Designing a minibinder against LAMTOR5

The target is late endosomal/lysosomal adaptor and MAPK and MTOR activator 5 (LAMTOR5) from Smittium culicis.

Target sequence: MIHNNDIETEHAFARLCQDRSLSDVLVTTSDSAVIHCKGELFTPPQVSDLTLLAKESCQLLARNSAASQPPAHPNNIRVSVIVNNLNISLTPINDTLFTIASKLPRQN

Starting binder sequence: QKNNYLILEAKKGGKPELEAPLSDKEIKKELKNDDLGILYFVKSKIKNKSVRKVIRTFIKIIKKL

Modelled complex:
């Protein structure tokens, strides 16, 4: 049986691929294995580092919140990495990580 | 100065929502509003070990991009 999350992941990836403002869309596992990919921006070492950044950021943001709720689900977290003219968004959803990149306009 | 920033956001409750990267207007708002409880790389006087791990990984990413 295919889990509903896998279907939702495939639909989300397809929707993101239709967004012309996004140069790259990457869907990986929590172990940085690539599930879906559009674009050529990210190399495997970069994918690994982005996955680690998302994991460490989730841990930082969690801050003992598990004391009041069981940790069945990560919080709604978005990590934005802005480097030069690149804007990269990391969004962990269940056991996957969505990495979405766009180019920021240069100011003249 | 370089435009290298890290913005961490947490939303309460509900299902995670997939959102597009921040627009230029949103980036300017986040950079002006330092009291939202969002951690980003501005100064390195932070003593928390978890924050230092995040910053170290962010710096590795900057060097590769």
């Amino acid at each position: 049986m295919i889990h509903n999350n896998d279907i939702e992941t495939e639909h989300a990836f397809a929707r993101l691929c239709q967004d012309r403002s996004l140069s790259d869309v990457l869907v990986t596992t929590s172990d940085s294995a690539v599930i879906h990919c559009k674009g050529e921006l990210f190399t495997p070492p970069q994918v690994s580092d982005l996955t680690l950044l998302a994991k460490e950021s989730c841990q930082l943001l969690a801050r003992n919140s598990a004391a009041s709720q069981p940790p069945a689900h990560p919080n709604n977290i978005r990590v934005s990495v802005i480097v030069n003219n690149l804007n990269i968004s990391l969004t962990p959803i269940n056991d996957t990580l969505f990495t979405i990149a766009s180019k920021l306009p240069r100011q003249n | 100065q370089k435009n290298n920033y890290l913005i961490l956001e947490a939303k309460k409750g509900g299902k995670p929502e997939l959102e597009a990267p921040l627009s230029d207007k949103e980036i300017k708002k986040e950079l002006k509003n330092d009291d939202l409880g969002i951690l980003y790389f501005v100064k390195s006087k932070i003593k928390n070990k978890s924050v230092r791990k995040v910053i170290r990984t962010f710096i590795k990413i900057i060097k590769k991009l």

Every structure and binding outcome here comes from computation, and none has been measured.

1. Does a variant with the binder changes L8F and K11E retain, exceed or fall short of the predicted binding of the template (the best design so far, here the starting binder)? It falls short. In the template, L8 on the first strand packs against the target's S57, L61 and V79, while K11 in the following loop forms a backbone hydrogen bond with the target's N76. The variant cannot be placed reliably on the target. A ring too bulky for the leucine's site or the reversed charge could be responsible, and neither change is kept.

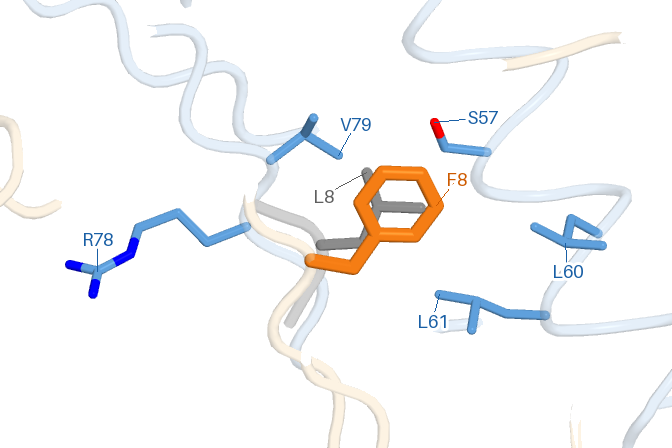
L8F near the target's S57, L61 and V79, with the old side chain in gray, the new one in orange and target residues in blue. In every panel, a dashed line is a polar contact in that particular model; the text follows the consensus of the predictions, so the two can differ.

2. What is the call on N4F with E9V: keep, cut or indifferent? Indifferent; predicted binding is flat, so the template stays. On the first strand, F4 packs on the target's V83, which N4 only grazes. V9 keeps the backbone hydrogen bond to the target's R78 but gives up the glutamate's salt bridge and packing. The binder's N3 gains a backbone bond to the target's N84, while its L6 leaves the target's L53. Gains and losses may cancel.

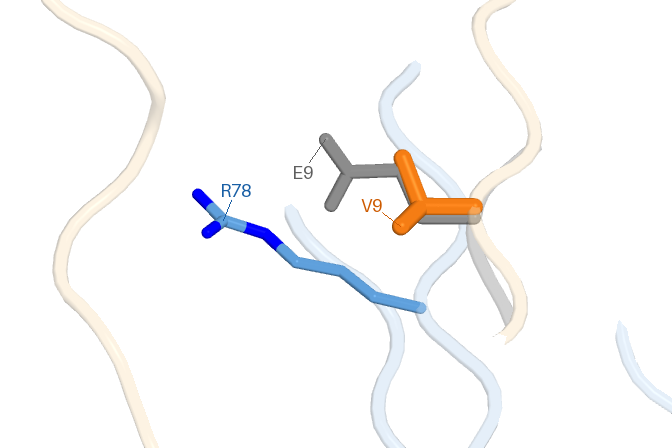
E9V beside the target's R78.

3. If E9Q, K11R and P16V were adopted, would they be worth keeping for binding? Not especially; predicted binding barely changes, and they are set aside. Q9 holds the backbone bond to the target's R78 without the salt bridge. In the binder's loop, R11 adds packing on the target's N76, and V16 touches the target's I93 as the proline does. The salt bridge has now gone twice with no net cost, which suggests it is dispensable.

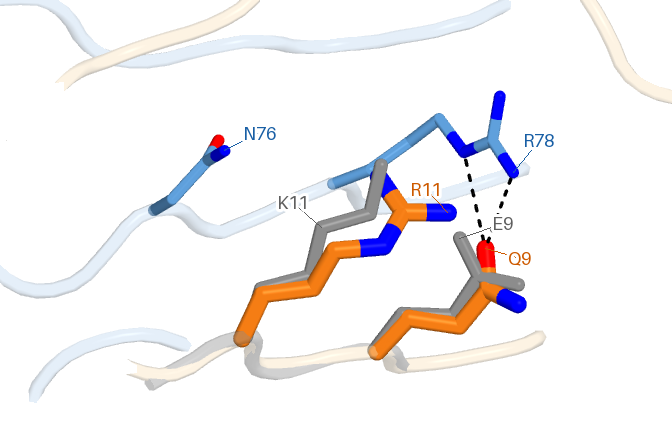
E9Q and K11R with the target's N76 and R78.

4. Is the interaction likely to be reinforced by K15V and P21L? No, it is predicted to stay much as it is, and the template stands. The binder's loop residue K15 loses its salt bridge to the target's E8. On the second strand, P21 rests on the target's L22, N87, S89 and I100, whereas L21 finds no lasting partner. The binder shifts, and its G13, P16 and L18 shed contacts too, so this region probably contributes little in its starting arrangement.

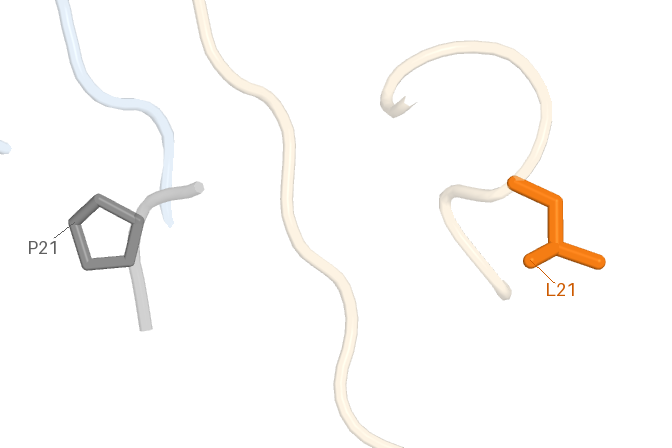
P21L, with the old binder laid onto the new pose and no target residue close enough to draw.

5. Is predicted binding preserved in the N4Y, S50F variant? It is preserved and improved, and this becomes the template. Y4 packs on the target's V83, and the binder's N3 now hydrogen-bonds to the target's N84, although L6 slips off the target's L53. On the binder's third helix, S50 reaches only the target's L60, while F50 also covers Q59 and R63. Both rings plausibly bury more surface than the small polar residues they replace, but their shares of the gain cannot be separated.

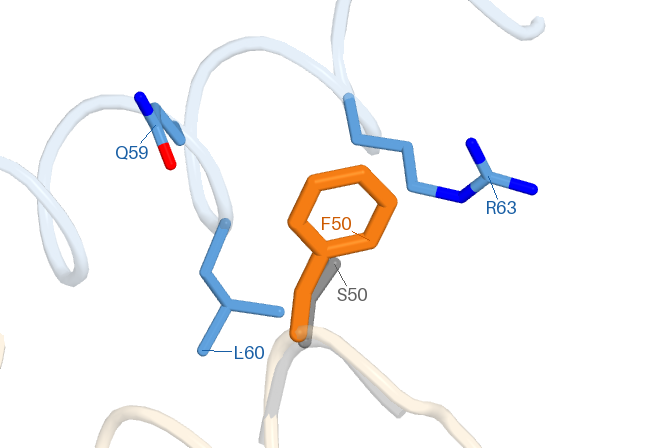
S50F against the target's Q59, L60 and R63.

6. Does a variant with K12S, F50Q and L65F retain, exceed or fall short of the template's predicted binding? It retains it, and the template is unchanged. Loop position 12 hardly meets the target as either residue. Q50 loses the target's R63 but still packs on Q59 and L60, and it hydrogen-bonds to Q59 and the backbone of E56. At the binder's C-terminus, F65 trades the target's V83 for L41, F42, Q46 and I88, while keeping L86. Position 50 may therefore accept a polar side chain, unless F65 is masking a loss.

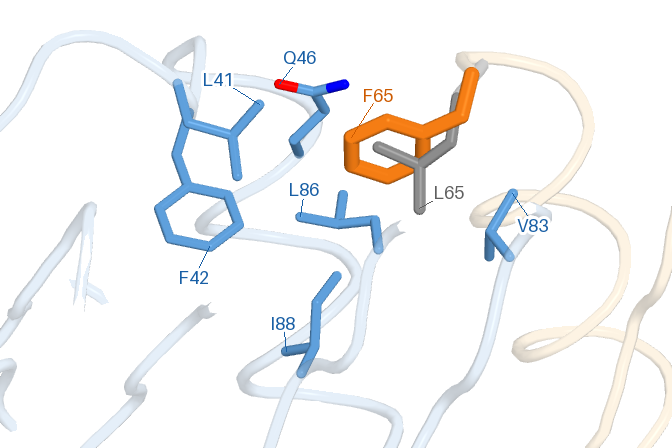
L65F among the target's L41, F42, Q46, V83, L86 and I88.

7. Keep, cut or indifferent for E17F with L39A? Keep; predicted binding improves, and both enter the template. On the second strand, E17 scarcely reaches the target, but F17 packs on its N76, I77 and R78 and bonds through the backbone to its T91. The binder's G14 and L18 gain hydrogen bonds as well. Position 39, on the second helix, makes no steady contact before or after. Burying the new ring is the more obvious explanation, though the alanine could act indirectly.

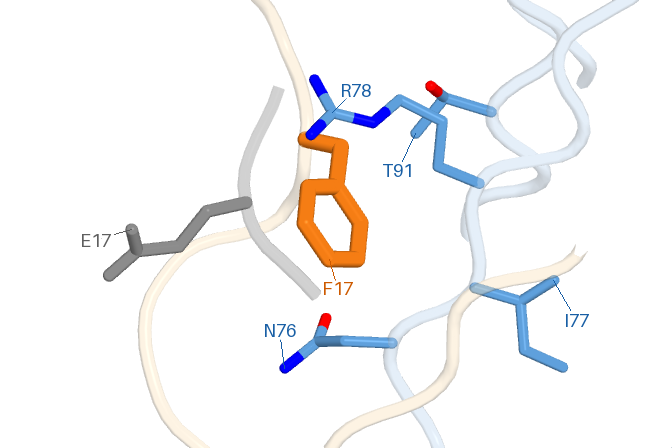
E17F with the target's N76, I77, R78 and T91.

8. Would A10P, A20V and V51Q be worth adopting together? Yes, predicted binding improves, and all are carried forward. Their own contacts do not explain why: P10 in the loop only brushes the target's N76, V20 on the second strand has no steady partner, and Q51 on the third helix packs on the target's L60 as the valine does. The pose moves, however. The binder's L6 regains the target's L53, L8 reaches I77 and K11 bonds to the backbone of N75, while G13 and G14 release N76. The benefit may lie in how the whole binder sits.

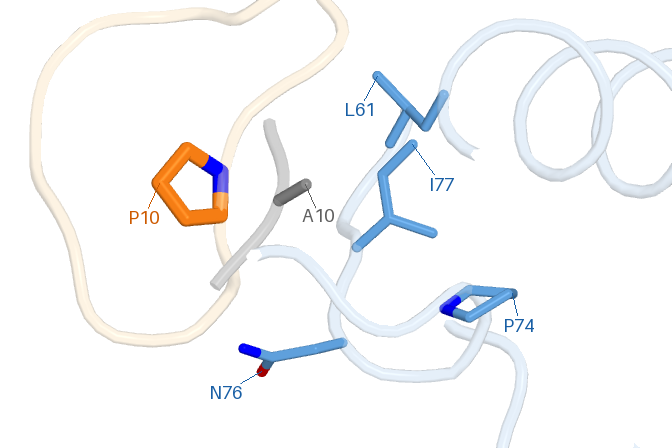
A10P near the target's L61, P74, N76 and I77.

9. Are F50Y and F58L likely to reinforce the interaction? No, they are predicted to undermine it, and both are dropped. On the third helix, Y50 packs on the target's L60 and R63 and L58 on its V81, just as the phenylalanines do. Elsewhere, the binder's N3 loses its backbone pairing with the target's N84, and L6 leaves L53. The smaller leucine may underfill the space over V81, although the added hydroxyl at position 50 could also matter.

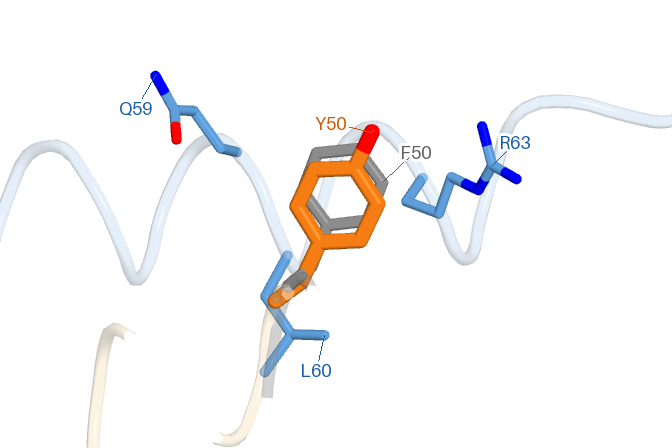
F50Y beside the target's Q59, L60 and R63.

10. Is predicted binding preserved with E9Y, F17S and F58E? No, it is greatly reduced, and the variant is discarded. The template pairs its E9 backbone with the target's R78, and packs F17 on the target's L61 and F58 on its V81. The variant has no dependable pose. Removing both phenylalanines and putting a charge against a hydrophobic patch is a likely cause, but no single change can be blamed.

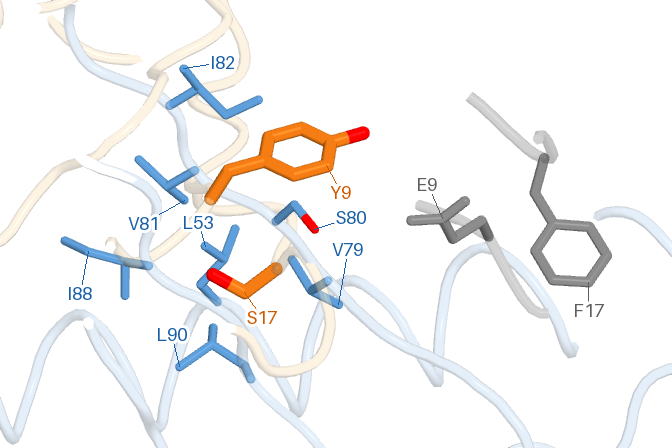
The variant carrying E9Y and F17S, laid onto the template's pose, with target residues including L53, V79, V81 and I88.

11. Does the L8Y, F58M variant retain, exceed or fall short of the template's predicted binding? It falls far short and is rejected. Y8 hydrogen-bonds to the target's S57 and still packs on S57 and V79, but exchanges I77 for L61. M58 stays on the target's V81, while the binder's L6 loses L53. The new hydrogen bond evidently does not rescue the pair: the tyrosine may crowd its site, and flexible methionine may replace a flat ring poorly.

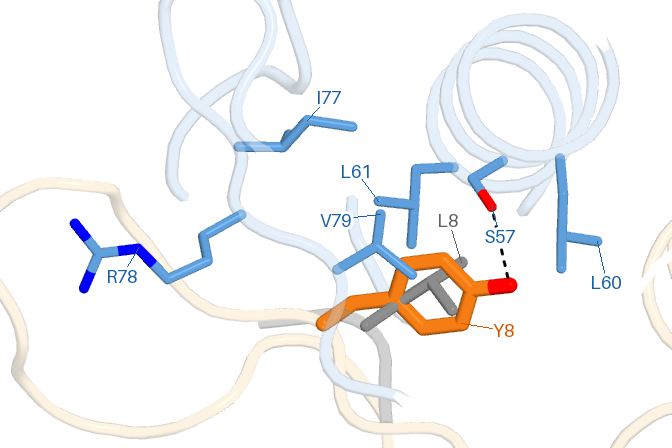
L8Y among the target's S57, L61, I77 and V79.

12. What is the call on L8F with E9R: keep, cut or indifferent? Cut; predicted binding worsens sharply. F8 also exchanges the target's I77 for L61. R9 keeps the backbone bond and packs on the target's R78, bringing like charges together. Despite new contacts near the binder's N-terminus, L6 leaves the target's L53 and K64 loses its salt bridge to the target's D49. Repulsion may contribute, but every variant with a ring at position 8 has fared worse, which suggests limited room there.

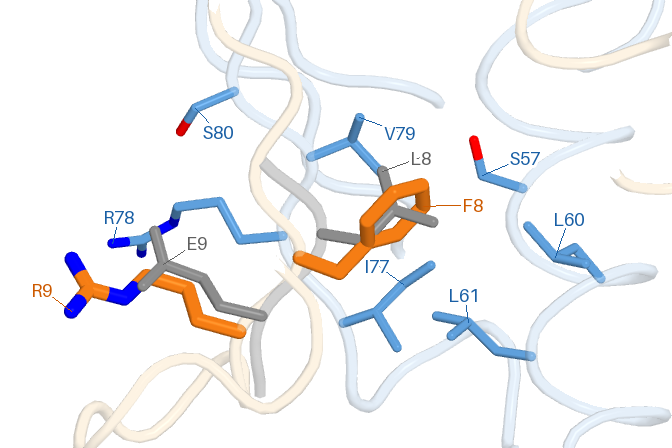
L8F and E9R with the target's S57, L61, I77, R78 and V79.

13. If E9W and L31I were adopted, would they be worth keeping? Yes, predicted binding improves, and they join the template. W9 keeps the backbone bond to the target's R78 and adds packing that E9 no longer makes in this pose. A broad indole ring suits an arginine side chain, which could account for the gain. Loop position 31 has no steady target contact as either residue, though an indirect effect remains possible. The binder's F17 picks up the target's L60 as F50 releases it.

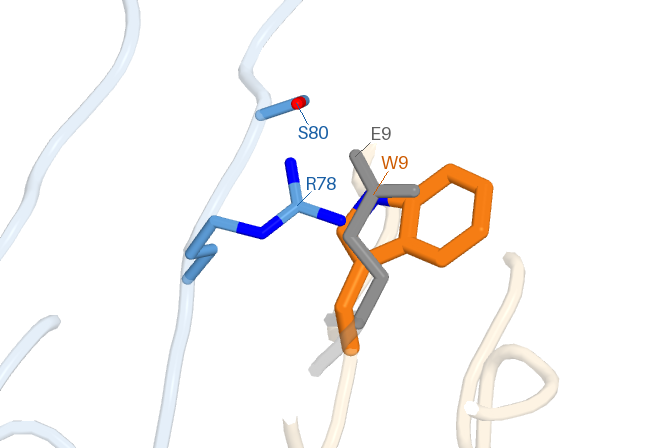
W9, from the change E9W, beside the target's R78 and S80.

14. Is the interaction likely to be reinforced by K53V and T57I? No, it is expected to be left as it is, so neither is taken up. Both sit on the third helix. V53 packs on the target's E56, as the lysine does. I57 stays on the target's L52 and L53 but loses D49, and it replaces the threonine's hydrogen bond to E56 with packing. This edge of the interface seems to tolerate polar and nonpolar side chains alike.

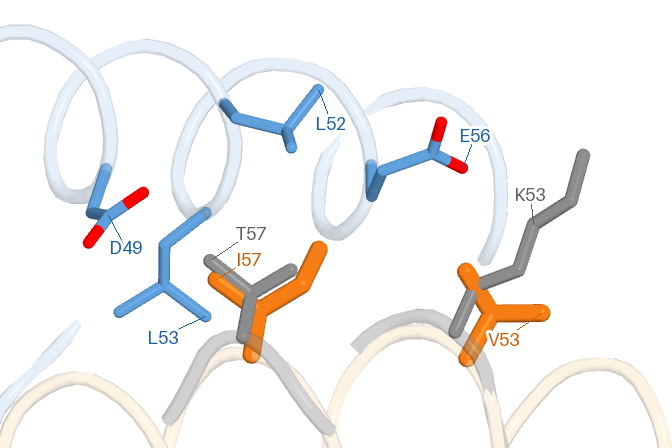
T57I and K53V facing the target's D49, L52, L53 and E56.

15. Is predicted binding preserved in the F58L, I62F variant? No, it drops steeply, and the template is retained. On the third helix, L58 touches the target's L53 as well as V81, and F62 extends from the target's V83 to V81 and I88. Yet the binder's N3 loses its hydrogen bonds to the target's N84, and L6 loses L53. Moving the ring a turn along the helix may unseat the neighboring strand, so broader local contact need not mean a better fit.

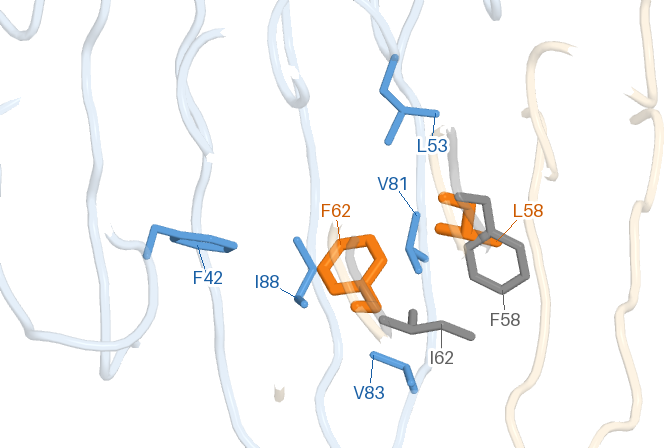
I62F and F58L with the target's F42, L53, V81, V83 and I88.

16. Does a variant with L18F, I61M and L65M retain, exceed or fall short of the template's predicted binding? It retains it, and the changes are not adopted. On the second strand, F18 packs on the target's L60, which the leucine only skims. M61 on the third helix keeps the target's D49, L50 and L53 and adds V81, while terminal M65 moves from the target's L41 to I88. These positions appear to accept more than one hydrophobic shape.

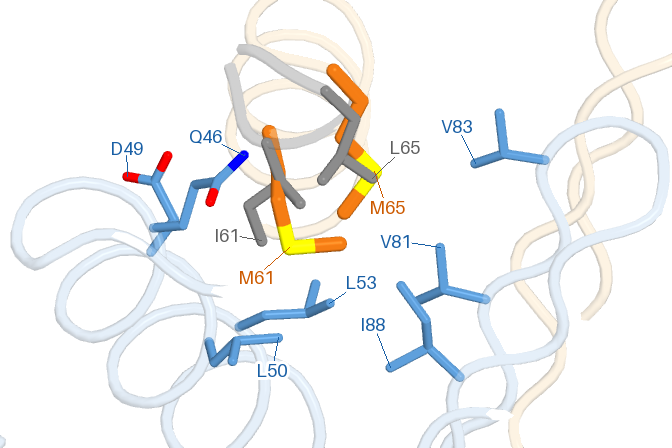
I61M and L65M among the target's Q46, D49, L50, L53, V81 and I88.

The best design overall is variant 13, which carries N4Y, E9W, A10P, E17F, A20V, L31I, L39A, S50F and V51Q. Its interface is modelled with confidence, and it is predicted to bind far better than the starting binder.

Final binder sequence: QKNYYLILWPKKGGKPFLEVPLSDKEIKKEIKNDDLGIAYFVKSKIKNKFQRKVIRTFIKIIKKL

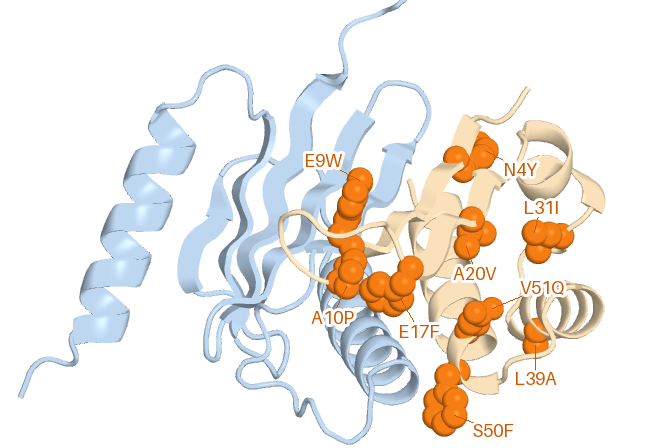
The final complex, with the target in pale blue, the binder in pale orange and side chains that differ from the start as orange spheres.

The predictions favor a binder that pairs a strand with the target's strand and lays a helix against its helical face. The binder's N3, Y5, I7 and W9 make backbone bonds to the target's N84, I82, S80 and R78, respectively. Aromatic side chains at binder positions 4, 9, 17 and 50 all arrive in improved variants, though never alone. They cover the target's V83, its R78, its L60, L61 and I77, and its R63, in that order. A salt bridge to R78 appears unnecessary.

In the hydrophobic center, the predictions favor leucine at binder position 8, against the target's S57 and V79, and phenylalanine at 58, over its V81. Every variant altering either fares worse, although each carries another change too. The binder's L6, V54, I61 and I62 complete this packing, and its K64 pairs with the target's D49 at the rim. Binder positions 18, 53, 57, 61 and 65 look more forgiving. The changes to avoid, on these predictions, are a ring at 8 and a smaller, more flexible or charged residue at 58, with arginine at 9, serine at 17 and phenylalanine at 62 also under suspicion.